How could a small helical protein grip a surface where greasy and aromatic side chains lay interspersed with charges? That was the problem posed by this site on a bacterial cyclic nucleotide-binding domain-containing protein.

The target sequence was: MKTLDVVIAEHPFFSGFDPAHTALIAGCGRIAAYQPGEFLFQAGLPADDFFLLRRGTVALELEVPGRGPFRFGTATAGEVIGWSWLFPPYEWQFDARAIDAVGVVRFDGACLRGKCEADPVLGYAVMKAFAGVLVDRFIDTRLQLVDVYGHRG

We began with a 67-residue, three-helix minibinder: MMTFSEFVSAAQRIYRAVLRNGGSFDPENFSPEARRDLEEMLDYLEEHGLDPEPLAKIIFAAGELSR

Structure prediction before any mutation:
């Protein structure tokens, strides 16, 4: 059985972190699993966690009034989701739902925020890593959501 | 001295200032408050020996979670 340090160090998202920082992040994490249809998180609830996907597929969804959920993306093994824990007001902006059996490392956001306060080098590295995730995922999605709501601008 | 959470909040405010300037990062056209935020963020980076190169991306990401 691999330790959380090894699991995190092998995950591509963390390829730029040194071992001491990997260990600090690992101290905030625990293994978790989800059955098909279960939510990892839901829009409007407090964002207190983030998730490193190890197995399975998670749907990223927005509730469209009068139309039900709109899937704007998915995440699979090797990806990280849940960035709202890092940015005020710390509320989820969308739903994350398991499509199949999902295995993750679930990290306590308050734990990691505290470590970022105590270690600015770690905090900046964490901000940089999550900024990369956001840039990659949400530019096209924001444009698509504007079109879905029938509004320009 | 700026905390980590204050740094993140300042990044969100800077992103809004960039949007008011039509997407241009032009501190000469920021409000005095936004210029102060930027100065404090740069001081935070300098105090902790942090590379400013990723700062633009961090500002963008922090601000995109603003409504």
């Amino acid at each position: 059985m691999k330790t959380l340090d090894v699991v995190i160090a092998e995950h591509p998202f963390f390829s730029g972190f040194d071992p001491a920082h990997t260990a600090l992040i690992a101290g905030c994490g625990r293994i978790a699993a989800y059955q098909p249809g279960e939510f990892l998180f839901q829009a409007g609830l407090p964002a207190d966690d983030f998730f490193l996907l190890r197995r399975g597929t998670v749907a990223l969804e927005l509730e469209v009034p009068g139309r039900g959920p709109f899937r704007f993306g998915t995440a699979t093994a090797g990806e990280v989701i849940g960035w709202s824990w890092l940015f005020p007001p710390y509320e989820w902006q969308f739903d994350a739902r398991a499509i199949d059996a999902v295995g993750v490392v679930r990290f306590d956001g308050a734990c990691l925020r505290g470590k970022c306060e105590a270690d600015p080098v770690l905090g900046y590295a964490v901000m940089k890593a999550f900024a990369g995730v956001l840039v990659d995922r949400f530019i096209d999605t924001r444009l698509q959501l504007v079109d879905v709501y029938g509004h320009r601008g | 001295m700026m905390t980590f959470s204050e740094f993140v909040s300042a990044a969100q405010r800077i992103y809004r200032a960039v949007l008011r300037n039509g997407g241009s990062f032009d501190p000469e056209n920021f409000s005095p408050e936004a210029r102060r935020d930027l100065e404090e963020m740069l001081d935070y980076l300098e105090e902790h020996g942090l590379d400013p190169e990723p700062l633009a991306k961090i500002i963008f990401a922090a601000g995109e979670l603003s409504r």

Every structure and verdict here came from computation, with no affinity measured. Edits were always to the binder, and all residues numbered above 67 belonged to the target.

## Variant 1

First came asparagine in place of Phe4 and phenylalanine in place of Leu45. Phe4, on the first helix, nestled among the target's Leu86, Cys116, Glu117, Gly123 and Met127; Leu45, on the second, touched Tyr124. Predicted affinity fell steeply. No reliable binding arrangement emerged, so either lost aromatic packing or crowding near Tyr124 could have been responsible.

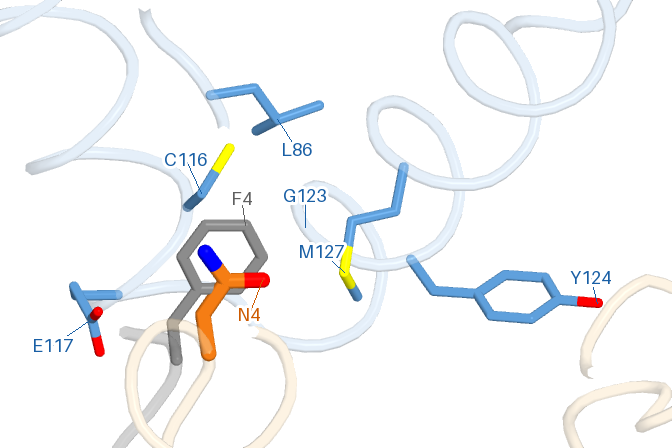
Asparagine (orange) in place of Phe4 (gray), with target residues including Leu86, Cys116 and Met127 in blue. Dashes in these pictures mark polar contacts in a single prediction; a bond that most other predictions lack is treated as absent in the text.

## Variant 2

Next we had arginine in place of Tyr44, which rested on the target's Pro120, and glycine in place of Ala61, which met Ala131 and Leu134. The pair was expected to hurt. The complex could not be modelled confidently, though glycine may have loosened the third helix.

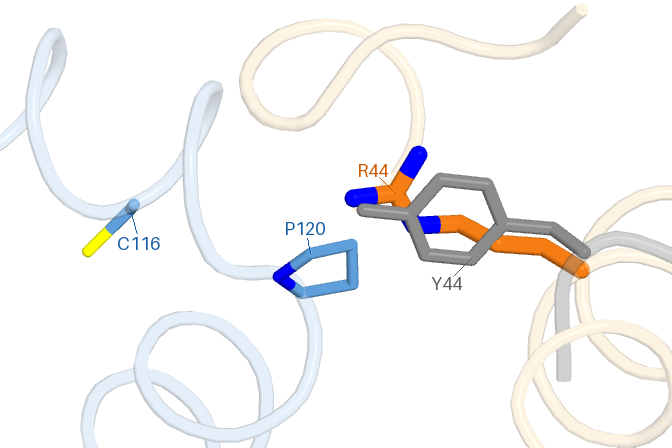
Arginine in place of Tyr44, with target Cys116 and Pro120.

## Variant 3

This variant put alanine in place of Gln12, which hydrogen-bonded to the target's Pro88 backbone, and leucine in place of Pro54, which touched Tyr124 and Lys128. Predicted affinity was lower. The binder shifted, Ala12 only grazed Pro88, and Leu54 kept just Lys128. Either loss might have outweighed fresh packing elsewhere.

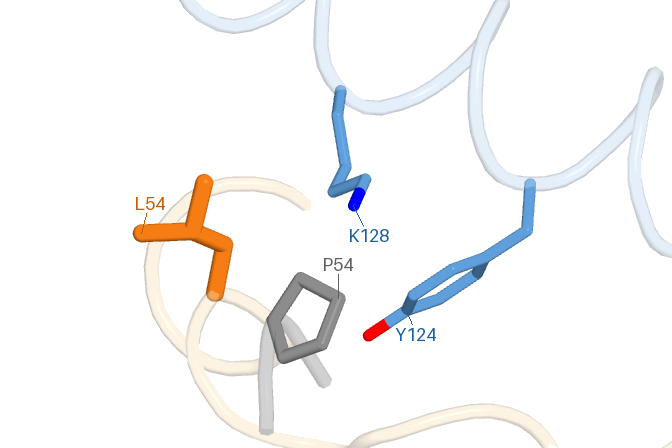
Leucine in place of Pro54, with target Tyr124 and Lys128.

## Variant 4

What about arginine in place of Leu65? That leucine, late in the third helix, lay against the target's Trp83, Phe87 and Leu134. The edit was predicted to be beneficial, and this variant became the current lead. The binder repositioned, with Arg65 lying along Val135 and Ile139 and hydrogen-bonding to the Val135 backbone. Arginine's long hydrocarbon stem and polar tip probably suited that new location.

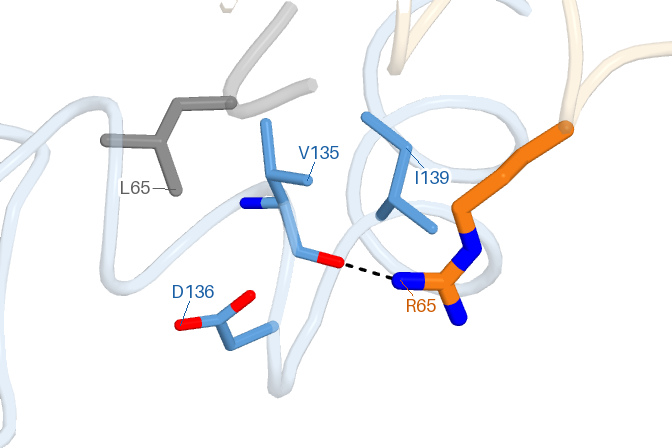
Arginine in place of Leu65, the old binder overlaid on the new pose, with target Val135, Asp136 and Ile139.

## Variant 5

Then came tryptophan in place of Phe4, whose ring still sat among the target's Leu86, Cys116, Gly123 and Met127. This was predicted to be neutral and was set aside. The larger ring reached Trp85 and Arg113 and hydrogen-bonded to the Gly123 backbone, but left Met127. Perhaps the gains and losses cancelled.

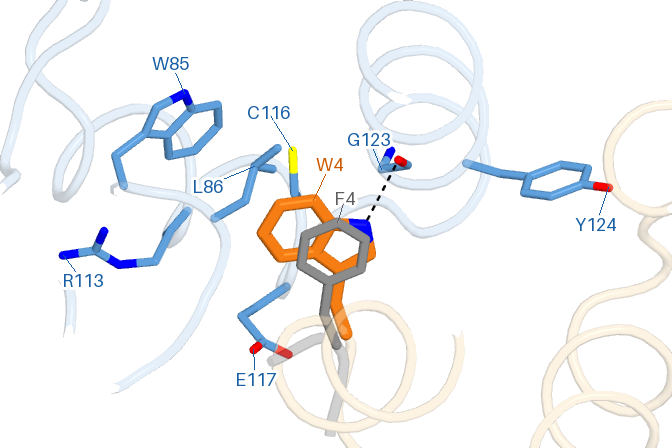
Tryptophan in place of Phe4, with target Trp85, Arg113 and Gly123.

## Variant 6

Here tryptophan in place of Phe4 joined asparagine in place of Asp51 and valine in place of Ile58. Phe4 occupied its pocket, Asp51 bonded through its loop backbone to the target's Tyr124, and Ile58, on the third helix, touched Lys128 and Ala131. The combination was predicted to be deleterious. Trp4 sat as before and Asn51 preserved the bond, but Val58 lost Lys128, making the shorter side chain a plausible, unproven cause.

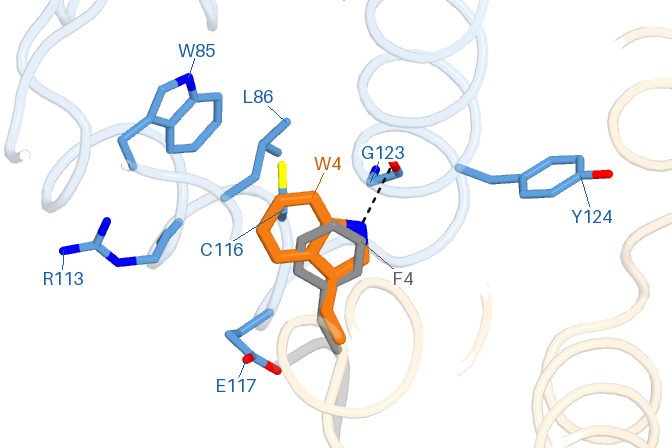
Tryptophan in place of Phe4, with target Leu86, Cys116 and Glu117.

## Variant 7

A single edit put threonine in place of Ser5, whose backbone hydrogen-bonded to the target's Glu117. Predicted affinity hardly moved, and serine stayed. Thr5 merely brushed Tyr90 and Glu117, while binder Arg65 lost its bond to Val135, suggesting that neither hydrogen bond was decisive.

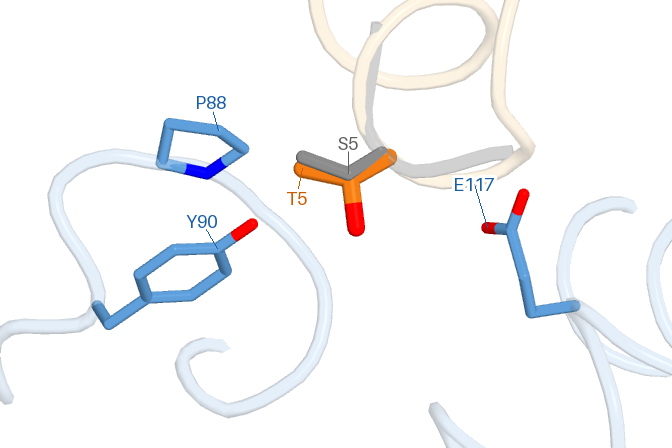
Threonine in place of Ser5, with target Pro88, Tyr90 and Glu117.

## Variant 8

We then had tyrosine in place of Leu45, which contacted the target's Tyr124, and glycine in place of Pro54, which contacted Lys128. Predicted affinity was far lower. With no trustworthy structure to inspect, we could only suspect crowding by tyrosine or extra flexibility early in the third helix.

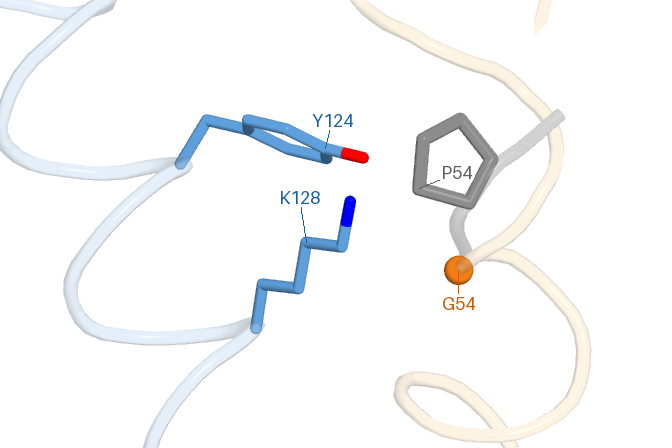
Glycine in place of Pro54, with target Tyr124 and Lys128.

## Variant 9

Two neighbours changed together: lysine in place of Pro54, beside the target's Lys128, and proline in place of Leu55. That leucine touched Tyr124 and Met127 and made a backbone hydrogen bond to Tyr124. These edits were expected to hurt badly, and the binder's placement became uncertain. Proline lacks a backbone amide hydrogen, so it may have broken that bond or distorted the helix.

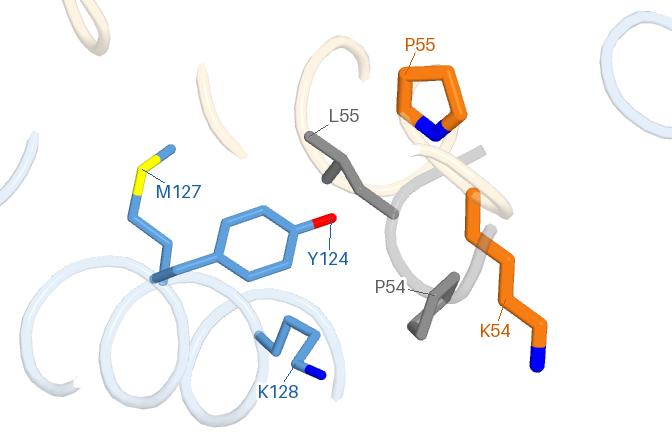
Proline in place of Leu55 and lysine in place of Pro54, with target Tyr124, Met127 and Lys128.

## Variant 10

This variant carried proline in place of Phe4, methionine in place of Leu50 and asparagine in place of Asp51. Phe4 filled the pocket by the target's Leu86, Leu50 covered Val121 and Tyr124, and Asp51 bonded to Tyr124. Predicted affinity fell sharply. No dependable complex emerged, but proline seemed a poor substitute for a pocket-filling aromatic ring.

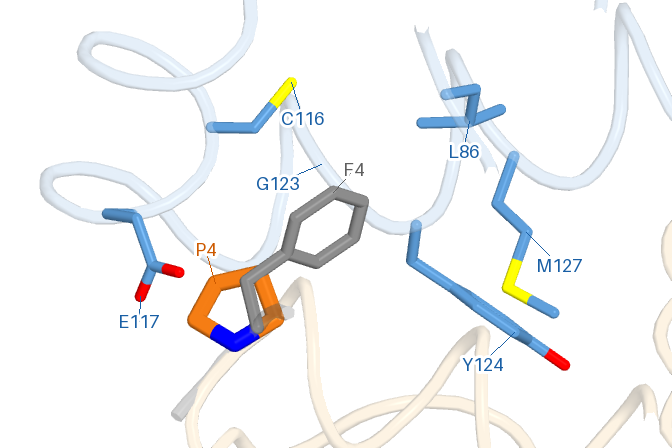
Proline in place of Phe4, overlaid on the earlier pose, with target Leu86, Cys116 and Met127.

## Variant 11

The first helix received tryptophan in place of Phe4, leucine in place of Tyr15 and glutamine in place of Arg16. Phe4 held its usual pocket, Tyr15 touched the target's Ile139 and Leu143, and Arg16 had no lasting partner. Predicted affinity rose, and all three edits joined Arg65 in the current lead.

Trp4 again reached Trp85 and Arg113 and bonded to Gly123. Leu15 settled on Val135, binder Leu19 met Phe138, and Ser5 added a bond to Glu117, although Arg65 lost its bond to Val135. Since tryptophan alone had been neutral, the gain probably required one or both of its companions.

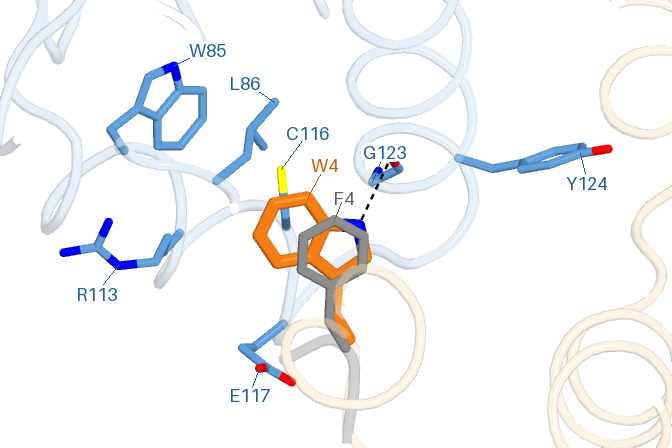
Tryptophan in place of Phe4, with target Trp85, Glu117 and Gly123.

## Variant 12

Next were asparagine in place of Leu50, which now covered the target's Pro120, Val121 and Tyr124, and leucine in place of Ile58, which met Lys128 and Ala131. The pair was predicted to be strongly deleterious. Asn50 bonded to the Pro120 backbone but abandoned Val121, and Leu58 lost Ala131. A new hydrogen bond apparently could not repay the lost nonpolar packing.

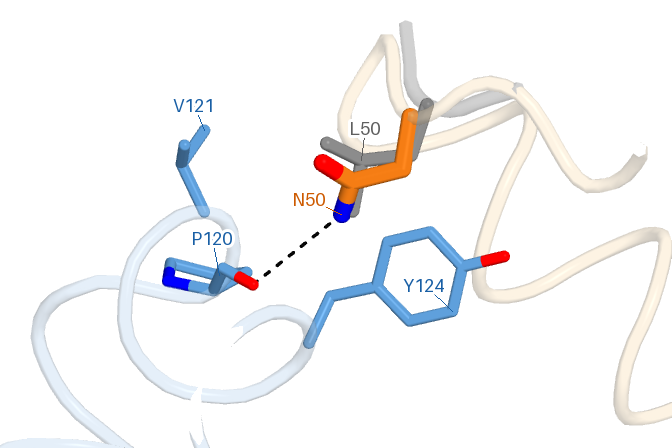
Asparagine in place of Leu50, with target Pro120, Val121 and Tyr124.

## Variant 13

This one had methionine in place of Phe7, glutamate in place of Val8 and methionine in place of Gln12. Between them, the old residues covered the target's Leu86, Phe87, Tyr124 and Met127. Predicted affinity was much lower. Met7 lost Tyr124 and Glu8 lost Phe87, although Met12 added Met127 and Ala131. Pressing a carboxylate against greasy Leu86 and Met127 was one likely cost.

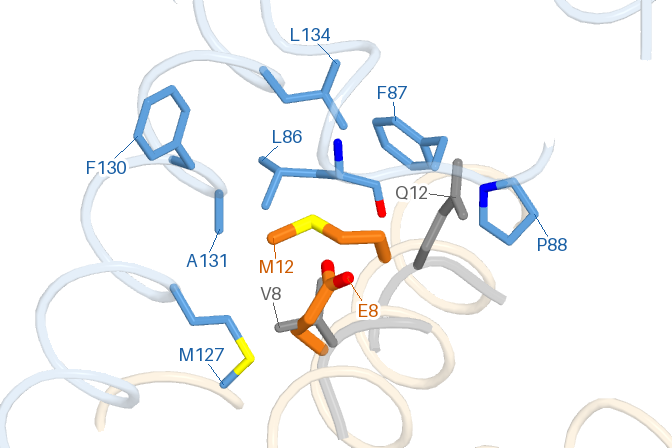
Methionine in place of Gln12 and glutamate in place of Val8, with target Leu86, Phe87 and Met127.

## Variant 14

Lysine in place of Gln12, beside the target's Phe87, came with asparagine in place of Ile58, beside Lys128 and Ala131. Together they were expected to hurt severely. Lys12 kept Phe87 and reached Tyr149, while Asn58 scarcely met its neighbours. Both edits may have brought too much polarity to packing surfaces.

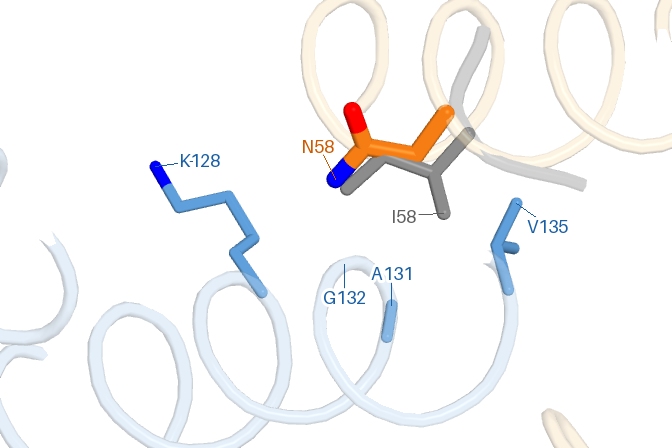
Asparagine in place of Ile58, with target Lys128 and Ala131.

## Variant 15

Histidine in place of Ile58 changed only the residue lying across the target's Lys128 and Ala131. Predicted affinity fell a long way. His58 retained just Ala131, suggesting that a flat, polar ring fitted this spot less well than isoleucine's branched hydrocarbon.

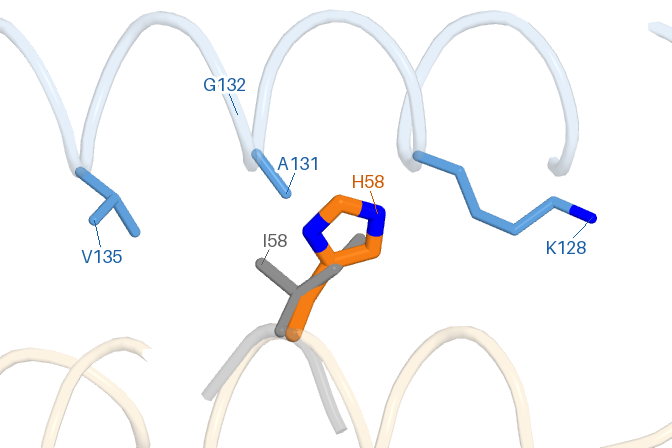
Histidine in place of Ile58, with target Lys128 and Ala131.

## Variant 16

On the second helix we had aspartate in place of Glu46, which made no persistent target contact. The edit was predicted to be neutral and was not kept. Asp46 also stayed clear of the target, presumably leaving the interface undisturbed.

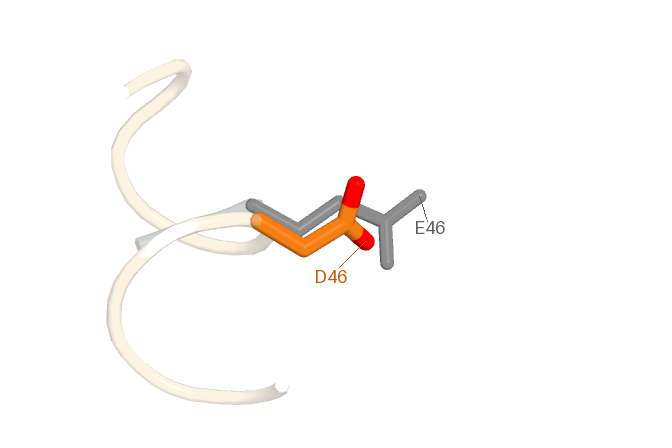
Aspartate in place of Glu46, with no target residue near enough to draw.

## Variant 17

Then came valine in place of Gln12, against the target's Phe87, and asparagine in place of His48, against Pro120. These edits were expected to help, and both entered the current lead. Each kept its partner; binder Leu15 gained Leu134, while Val8 lost Phe87 and Leu55 lost Met127. Valine may have suited the aromatic ring better, but the contacts offered no clear explanation.

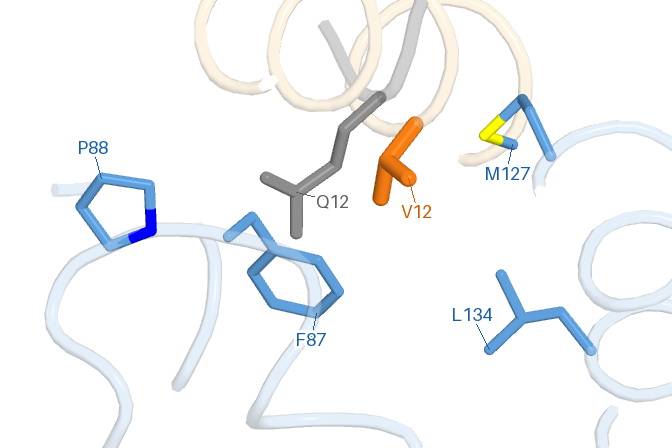
Valine in place of Gln12, with target Phe87, Pro88 and Leu134.

## Variant 18

This variant combined threonine in place of Ser5, histidine in place of Ile58 and glutamate in place of Ala61. Ser5 bonded to the target's Glu117, Ile58 touched Lys128 and Ala131, and Ala61 no longer had a regular partner. Predicted affinity was lower. Thr5 kept the bonds and Glu61 remained free, while His58 traded Lys128 for a bond to the Gly132 backbone. Given its earlier showing alone, histidine was the likeliest cause.

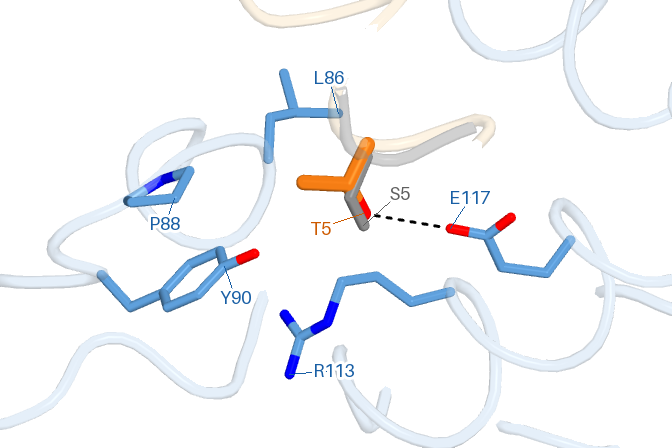
Threonine in place of Ser5, with target Pro88 and Glu117.

## Variant 19

Here we had glutamine in place of Met1, histidine in place of Ile58 and alanine in place of Ser66. Met1 lacked a stable contact, Ile58 met the target's Lys128 and Ala131, and Ser66 skimmed Ile139. The set was predicted to be deleterious. Gln1 and Ala66 made little or no contact, and His58 lost Ala131, again suggesting a poor fit for histidine.

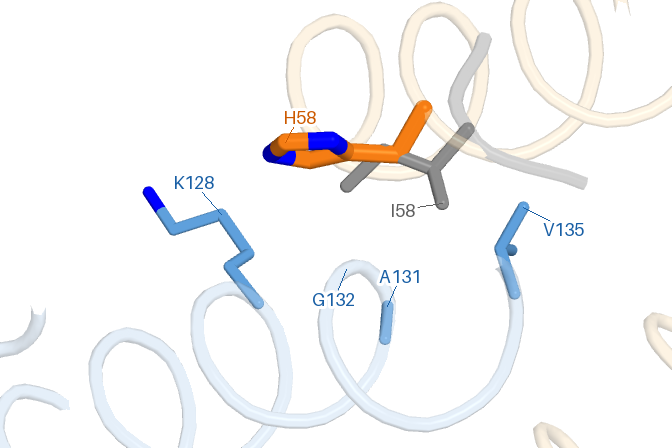
Histidine in place of Ile58, with target Lys128, Ala131 and Gly132.

## What the predictions favored

The best design was variant 17, with predicted affinity far above the start and a confidently modelled interface. It carried Trp4, Val12, Leu15, Gln16, Asn48 and Arg65.

Its sequence was: MMTWSEFVSAAVRILQAVLRNGGSFDPENFSPEARRDLEEMLDYLEENGLDPEPLAKIIFAAGERSR

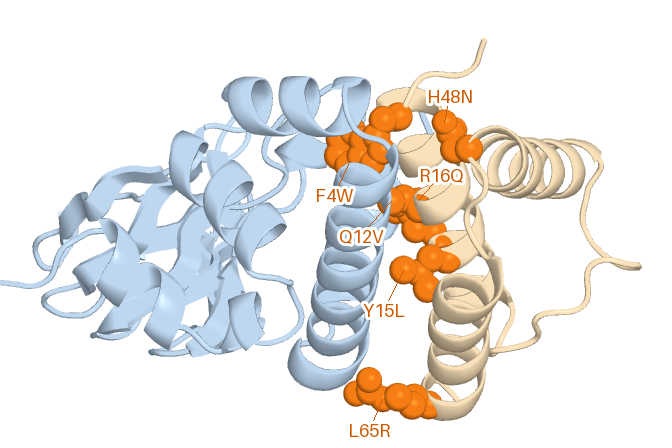
The final complex, target pale blue and binder pale orange, with side chains that differ from the start as orange spheres.

The predictions favored a large aromatic at binder position 4, beside the target's Leu86 and Cys116, followed by a nonpolar helical face: Phe7, Val8, Ala11, Val12, Leu15 and Leu19. Around the target's Tyr124, they favored leucines at 45, 50 and 55, with backbone hydrogen bonds from 51 and 55. Position 58 did best with isoleucine, though only histidine was tested there alone. Position 65 favored arginine, which ended up against the target's Ile139 and salt-bridged to Asp136.

What they disfavored was inferred mostly from combined edits: small residues at position 4, charge at 8, polar side chains at 50 or 58, and new glycines or prolines in the helices. Extra hydrogen bonds did not appear to compensate for losing snug nonpolar packing.